Fitting a nanobody to a streptococcal ComR domain

The surface this nanobody covers is helical, with lysines and glutamates around a nonpolar patch of isoleucine, alanine, phenylalanine and methionine. It belongs to a ComR tetratricopeptide domain-containing protein from Streptococcus.

Target sequence: MLKPINHQIIEESTNYQHKLVVYVFEAKYYLEVENDKEKVEELYEKAIAFAKMLNDDILVKYLKMEKENDLARF

Starting nanobody: QVQLQESGGGLVQAGGSLRLSCAASGSPISLYDLGWYRQAPGKQRELVAVIVGTSIVYADSVKGRFTISRDNAKNTVYLQMDSLRPEDTAVYYCNAEARTPGNEDYWGQGTQVTVSS

The predicted pose of the binder on its target:
Amino acid sequence: MLKPINHQIIEESTNYQHKLVVYVFEAKYYLEVENDKEKVEELYEKAIAFAKMLNDDILVKYLKMEKENDLARF
Amino acid sequence: QVQLQESGGGLVQAGGSLRLSCAASGSPISLYDLGWYRQAPGKQRELVAVIVGTSIVYADSVKGRFTISRDNAKNTVYLQMDSLRPEDTAVYYCNAEARTPGNEDYWGQGTQVTVSS
């Protein structure tokens, strides 16, 4: 599993889609590499919040499902 | 299921402040993602602020001026609105959406906010 993307590059972006993609990728990193349940949950919550701002109900439902599935692995 | 009742709306001059409250009953708000939406006449409803777990996100149009918060003990969600502008005029709705995957969300009846110049 690759290390998370450099957060400084993303922090200069106002694009909700870029932010949520980075948060999901980081959640997968902490799931597979660091085995850190709390961090996985926090990163999914950030991604879901940005998906809600995009008004993308399908993406919100998908991310909630992915969060629940990944958290159940602990 | 949860029932939501908004309050605190009214008429205010530009530059003023209002605090909206959303009292919940029937279920603890800790079980939900919580949000404030608004709808101006002739426009689609838009999300202005949301709490998902510990994460809070604001629409760019209100960032720095509005603050969403919650008090789980009082089962209430708040929206503090500062530096109000005429374009903030809308009906504001409180929303609670189940944190589990699904379609279950709940809405209040809304409270009118009118900002005069």

All structures and outcomes here are computed, with each effect judged by comparing predicted interfaces rather than by measurement. Mutations always refer to the binder, whose residues are numbered sequentially rather than by an antibody scheme.

In the starting design, our first running best, binder L47 from the framework and V50, V52 and V57 from CDR2 cover the nonpolar patch. In CDR3, E97 pairs with target K52 and K64, and R99 with target E41 and E45.

Is T54R+S55R+V57I+P101Q harmful or helpful?

Prediction: Very harmful, apparently. In the running best, binder S55 rests against target K46, V57 against the nonpolar patch, and P101 of CDR3 against target K64, M65 and E68. The variant cannot be placed reliably. An arginine beside target K46 may bring crowding and repulsion, but no mutation can be singled out.

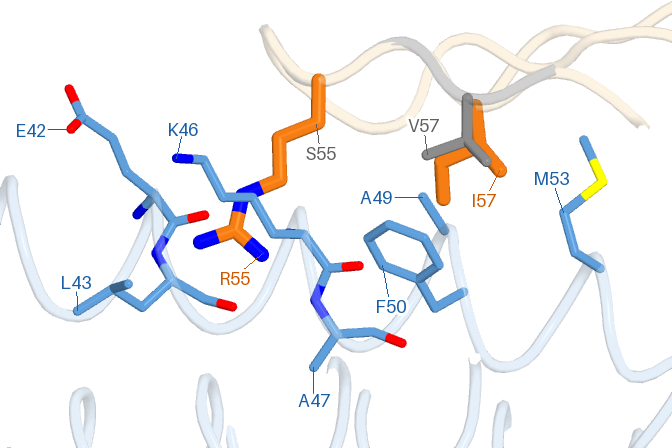
S55R+V57I overlaid on the earlier pose near target K46, A49, F50 and M53, with old side chains gray, new ones orange and target residues blue. The close-ups each come from a single predicted structure, whose polar contacts are dashed; the text goes by what most predictions agree on, which may be fewer bonds.

What happens to binding if we go with E97D+A98G?

Prediction: It is expected to improve, and this becomes the running best. The shorter D97 keeps the salt bridges to target K52 and K64, and G98 keeps the backbone hydrogen bond to that same K64. Binder D33 loses its bridge to target K64, and binder D60 a hydrogen bond to target Y16, so the contacts do not explain the gain.

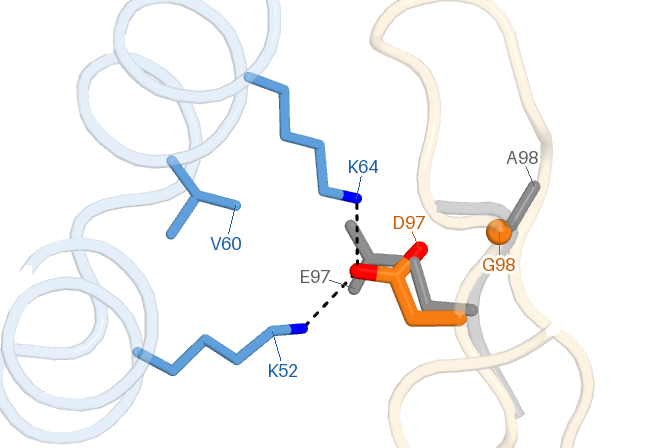
E97D+A98G beside target K52, V60 and K64.

Could you tell me whether G53F+T54S+D97G+G98L improves affinity?

Prediction: No, modelled affinity drops sharply, and the binding position becomes uncertain. Glycine at 97 removes the carboxylate that pairs with target K52 and K64. That is a plausible cost, though it cannot be separated from the other changes.

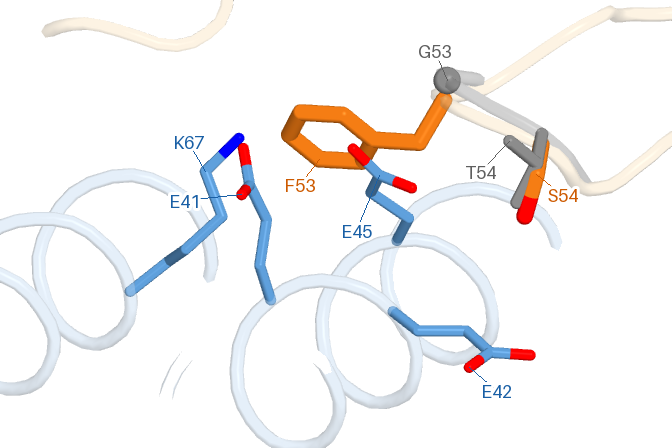
G53F+T54S overlaid on the earlier pose near target E41, E42, E45 and K67.

Does S55L+G98S harm or help?

Prediction: It appears to do great harm. The small binder residues that meet target K46 and K64 both grow, and no dependable pose emerges. Leucine may be too bulky beside target K46, although the serine could also contribute.

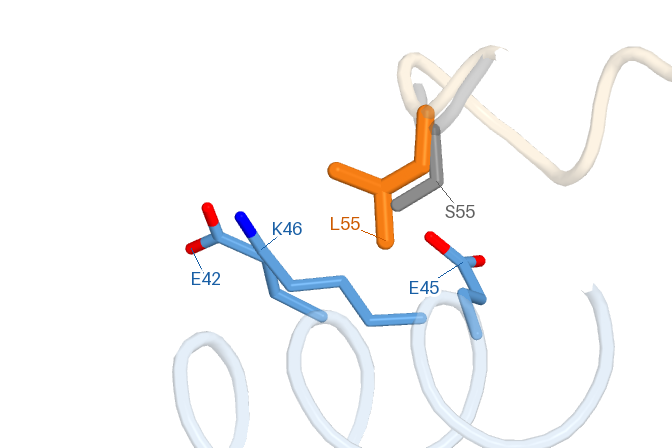
S55L overlaid on the earlier pose near target E42, E45 and K46.

What happens to binding with S55A alone?

Prediction: Computed binding improves, and A55 joins the running best. Where serine lies against target K46, alanine touches target E45 as well, and neighboring binder T54 gains a hydrogen bond to that glutamate. Dropping the hydroxyl may let CDR2 settle against the carbon stems of these charged side chains.

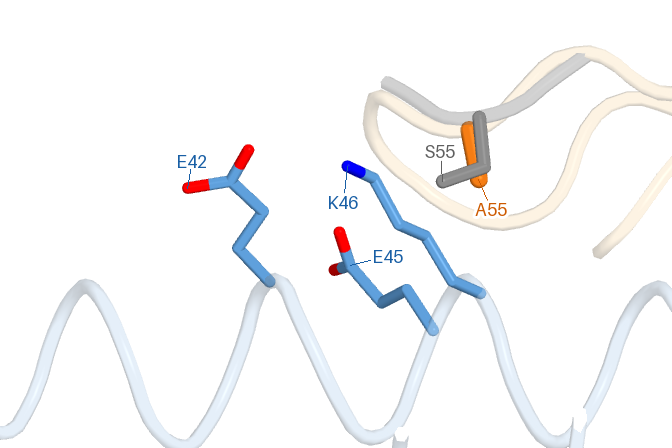
S55A beside target E42, E45 and K46.

Would you say that V57F improves affinity for the target?

Prediction: No, predicted affinity falls steeply. Valine sits against target A49, F50 and M53, whereas phenylalanine trades M53 for target K46. Binder D33 also loses touch with target K52. Both side chains are hydrophobic, which suggests that size and shape matter at this spot.

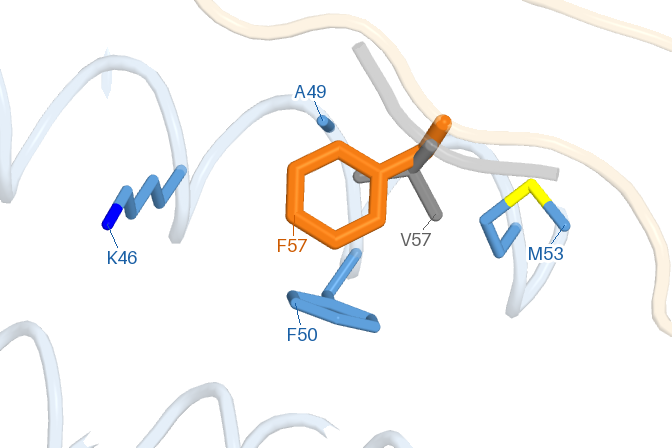
V57F beside target K46, A49, F50 and M53.

Is G53F+Y58S harmful or helpful?

Prediction: Strongly harmful, it seems. Binder F53 leans on target E45, which glycine only grazes, while position 58 stays at the fringe near target Y16 and M53. Binder D33 regains its bridge to target K64, and binder R99 leaves both an unfavorable neighbor, target K67, and a salt-bridge partner, target E45. The new ring may disturb that pairing, but its effect is not isolated.

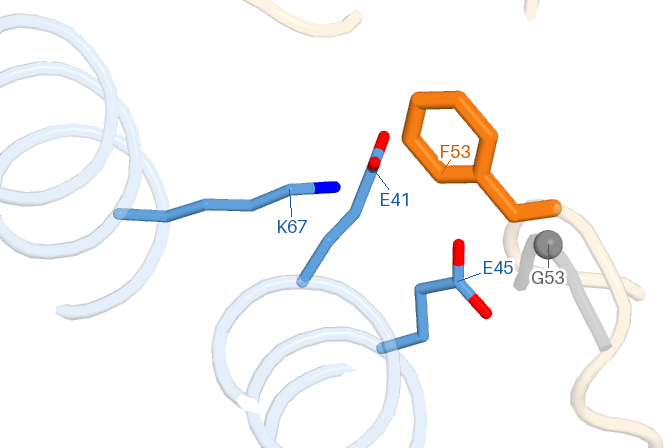
G53F beside target E41, E45 and K67.

What becomes of binding if we choose V57G+P101I?

Prediction: Modelled binding gets much weaker. I101 adds packing and a backbone hydrogen bond to target E68, and binder D33 bridges to target K52 and K64. Glycine at 57, however, gives up target A49 and F50 and scarcely reaches M53. The lost nonpolar cover probably outweighs the additions.

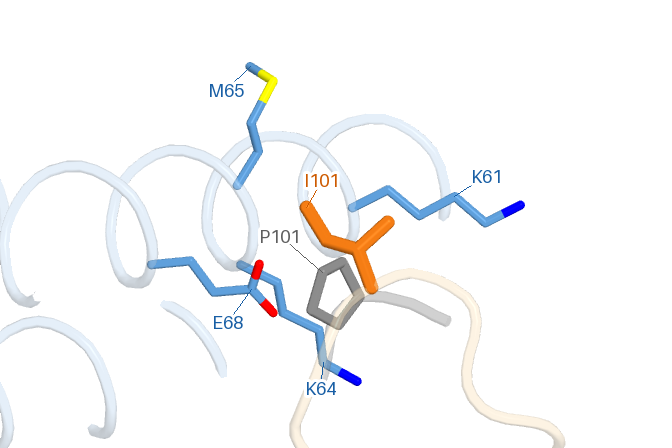
P101I beside target K61, K64, M65 and E68.

Can you tell whether T54S+A55S+Y58L+P101V raises affinity?

Prediction: No, affinity is expected to drop. V101 adds a backbone hydrogen bond to target E68, binder D33 again bridges to target K52 and K64, and L58 remains peripheral. Meanwhile S54 keeps only its backbone bond to target E45, and S55 no longer rests on that glutamate. Undoing the contacts that came with S55A may be the cost.

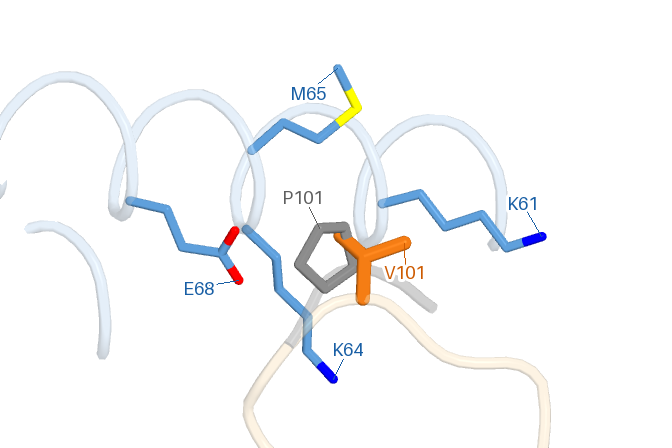
P101V beside target K61, K64, M65 and E68.

Is D33S+A55I a hindrance or a help?

Prediction: A major hindrance, apparently. In the running best, D33 of CDR1 touches target K52, and A55 fits against target E45 and K46. The variant's placement is too uncertain to read new contacts. Isoleucine may overfill position 55, as arginine and leucine may, though each comes with other mutations.

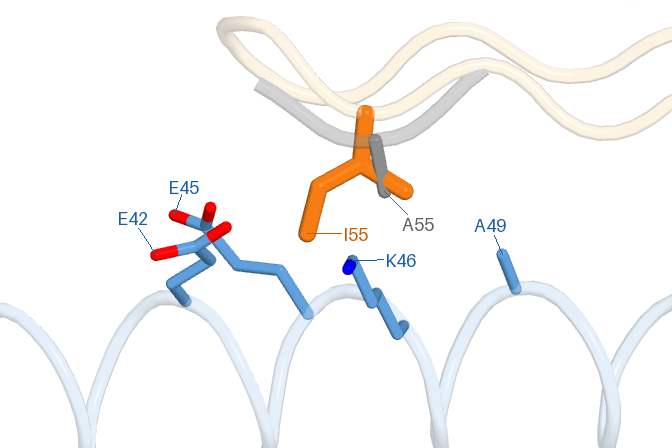
A55I overlaid on the earlier pose near target E42, E45, K46 and A49.

How does binding respond to D33T+V50P?

Prediction: It is computed to weaken greatly, leaving no trustworthy pose. Binder V50 normally covers target A49, and proline, which lacks a backbone NH, could distort its strand. Threonine also removes a negative charge near target K52, so either mutation could be responsible.

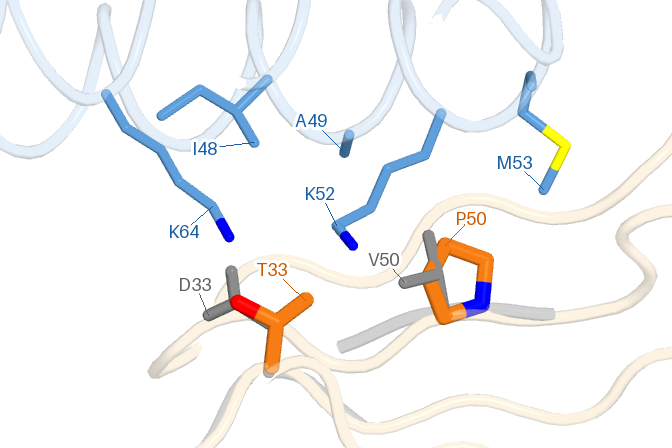
D33T+V50P overlaid on the earlier pose near target A49, K52, M53 and K64.

Could you say whether D33N+G98P improves affinity?

Prediction: No, predicted affinity is far lower. N33 trades contact with target K52 for a hydrogen bond to target E45, and P98 loses the backbone bond to target K64. Binder V50 and V52 both come away from target A49, and V52 from target I48 too. Despite new contacts elsewhere, the nanobody seems to sit less well on the nonpolar patch.

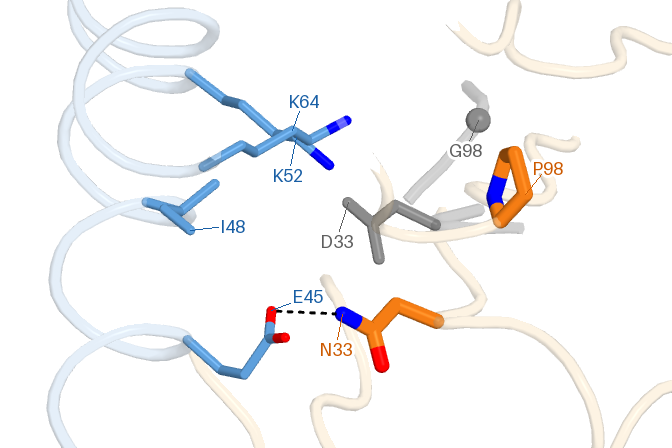
D33N+G98P beside target E45, I48, K52 and K64.

Is V52E+G53K+Y58L+D97P harmful or helpful?

Prediction: Very harmful, apparently, and the complex has no well-defined arrangement. Binder V52 ordinarily nestles among target E45, I48, A49 and K52, where a glutamate would face nonpolar surface and a like charge. Proline at 97 cannot form the bridges to target K52 and K64. Both are plausible causes.

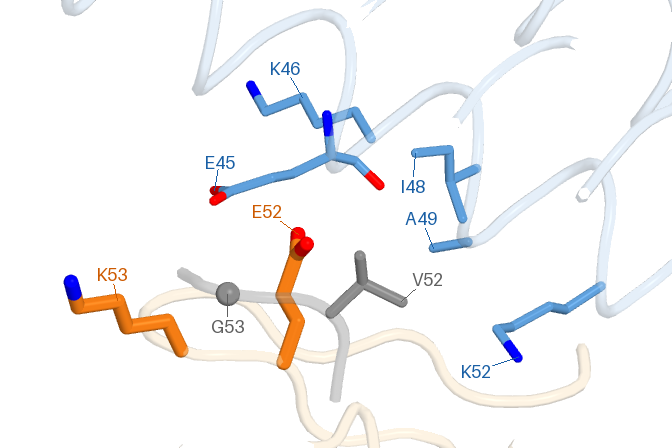
V52E+G53K overlaid on the earlier pose near target E45, I48, A49 and K52.

What happens to binding if we go with T54K+G98L+R99H+D105N?

Prediction: Modelled binding improves, and all four mutations enter the running best. K54 gives up threonine's extra hydrogen bond to target E45 but keeps the backbone one, and reaches target E38 with a salt bridge. H99 loses arginine's bridge to target E45, yet replaces a like-charge encounter with target K67 by a hydrogen bond.

L98 retains the backbone bond to target K64, and N105 makes no lasting contact. Binder D33 also bridges to target K64, and P101 touches target E68. Better charge matching is a reasonable reading, though the credit belongs to the set.

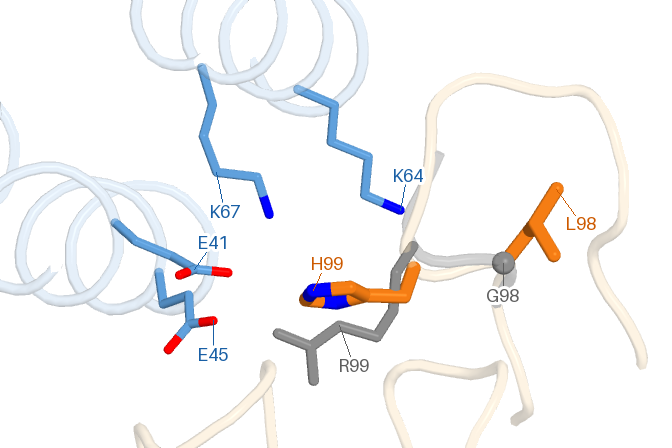
R99H+G98L beside target E41, E45, K64 and K67.

Would you expect K54Y+L98Y to improve affinity?

Prediction: No, computed affinity drops heavily, and the nanobody cannot be positioned with confidence. Tyrosine at 54 lacks the charge to pair with target E38, and a ring at 98 might disturb the backbone bond to target K64.

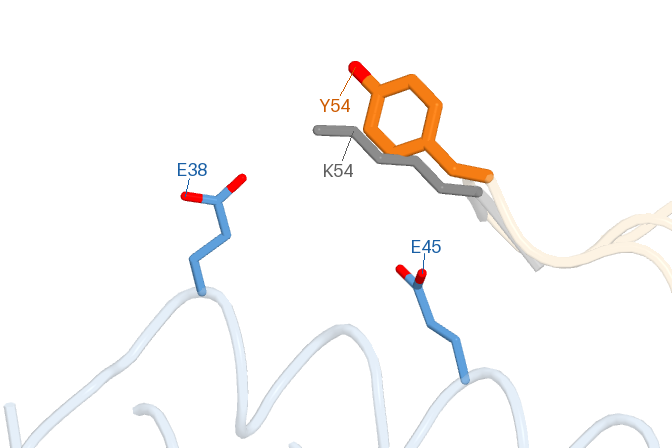
K54Y overlaid on the earlier pose near target E38 and E45.

Does D97W harm or help?

Prediction: It apparently does great harm. Tryptophan lies against target K52 but forfeits the salt bridges to it and to target K64. Binder H99 gains a backbone bond to target K64, while binder D60 loses one to target Y16. This single mutation suggests that bulk cannot substitute for negative charge between these lysines.

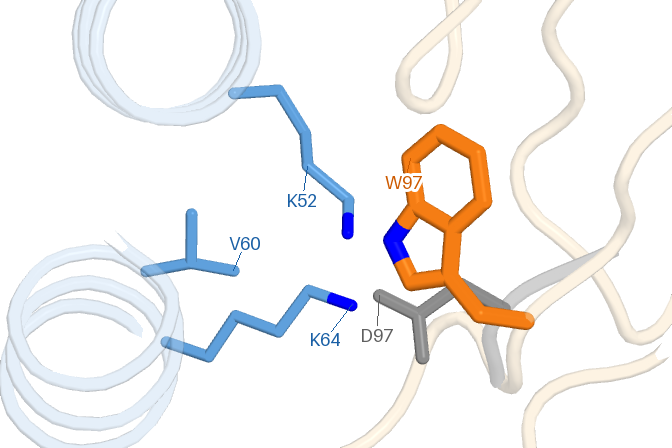
D97W beside target K52, V60 and K64.

The best design overall carries T54K+S55A+E97D+A98L+R99H+D105N relative to the start. It is predicted to bind far better, with a confidently modelled interface.

Final nanobody: QVQLQESGGGLVQAGGSLRLSCAASGSPISLYDLGWYRQAPGKQRELVAVIVGKAIVYADSVKGRFTISRDNAKNTVYLQMDSLRPEDTAVYYCNADLHTPGNENYWGQGTQVTVSS

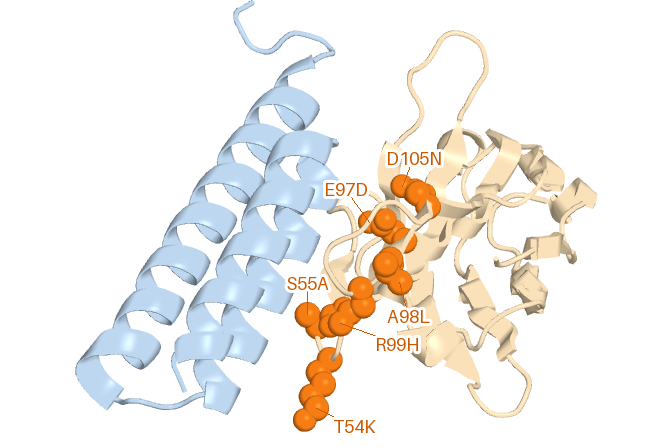
The final complex, with the target pale blue, the binder pale orange and side chains that differ from the start as orange spheres.

For this target, the predictions favor compact nonpolar side chains over target I48, A49, F50 and M53, supplied by binder L47, V50, V52 and V57, with alanine at binder 55 against target E45 and K46. Around that core they favor an acid at binder 97 between target K52 and K64, supported by binder D33. Lysine at 54 facing target E38 and histidine at 99 facing target K67 are favored as part of a group. Binder 98 bonds through its backbone and can be glycine or leucine, while binder P101 covers target K64, M65 and E68.

The clearest things to avoid are phenylalanine at binder 57 and tryptophan at 97. Combined variants also caution against bulk at 53 or 55, glycine at 57, replacing D33, and proline at 50, 97 or 98. In these predictions, extra contacts at the edge do not make up for a disturbed core.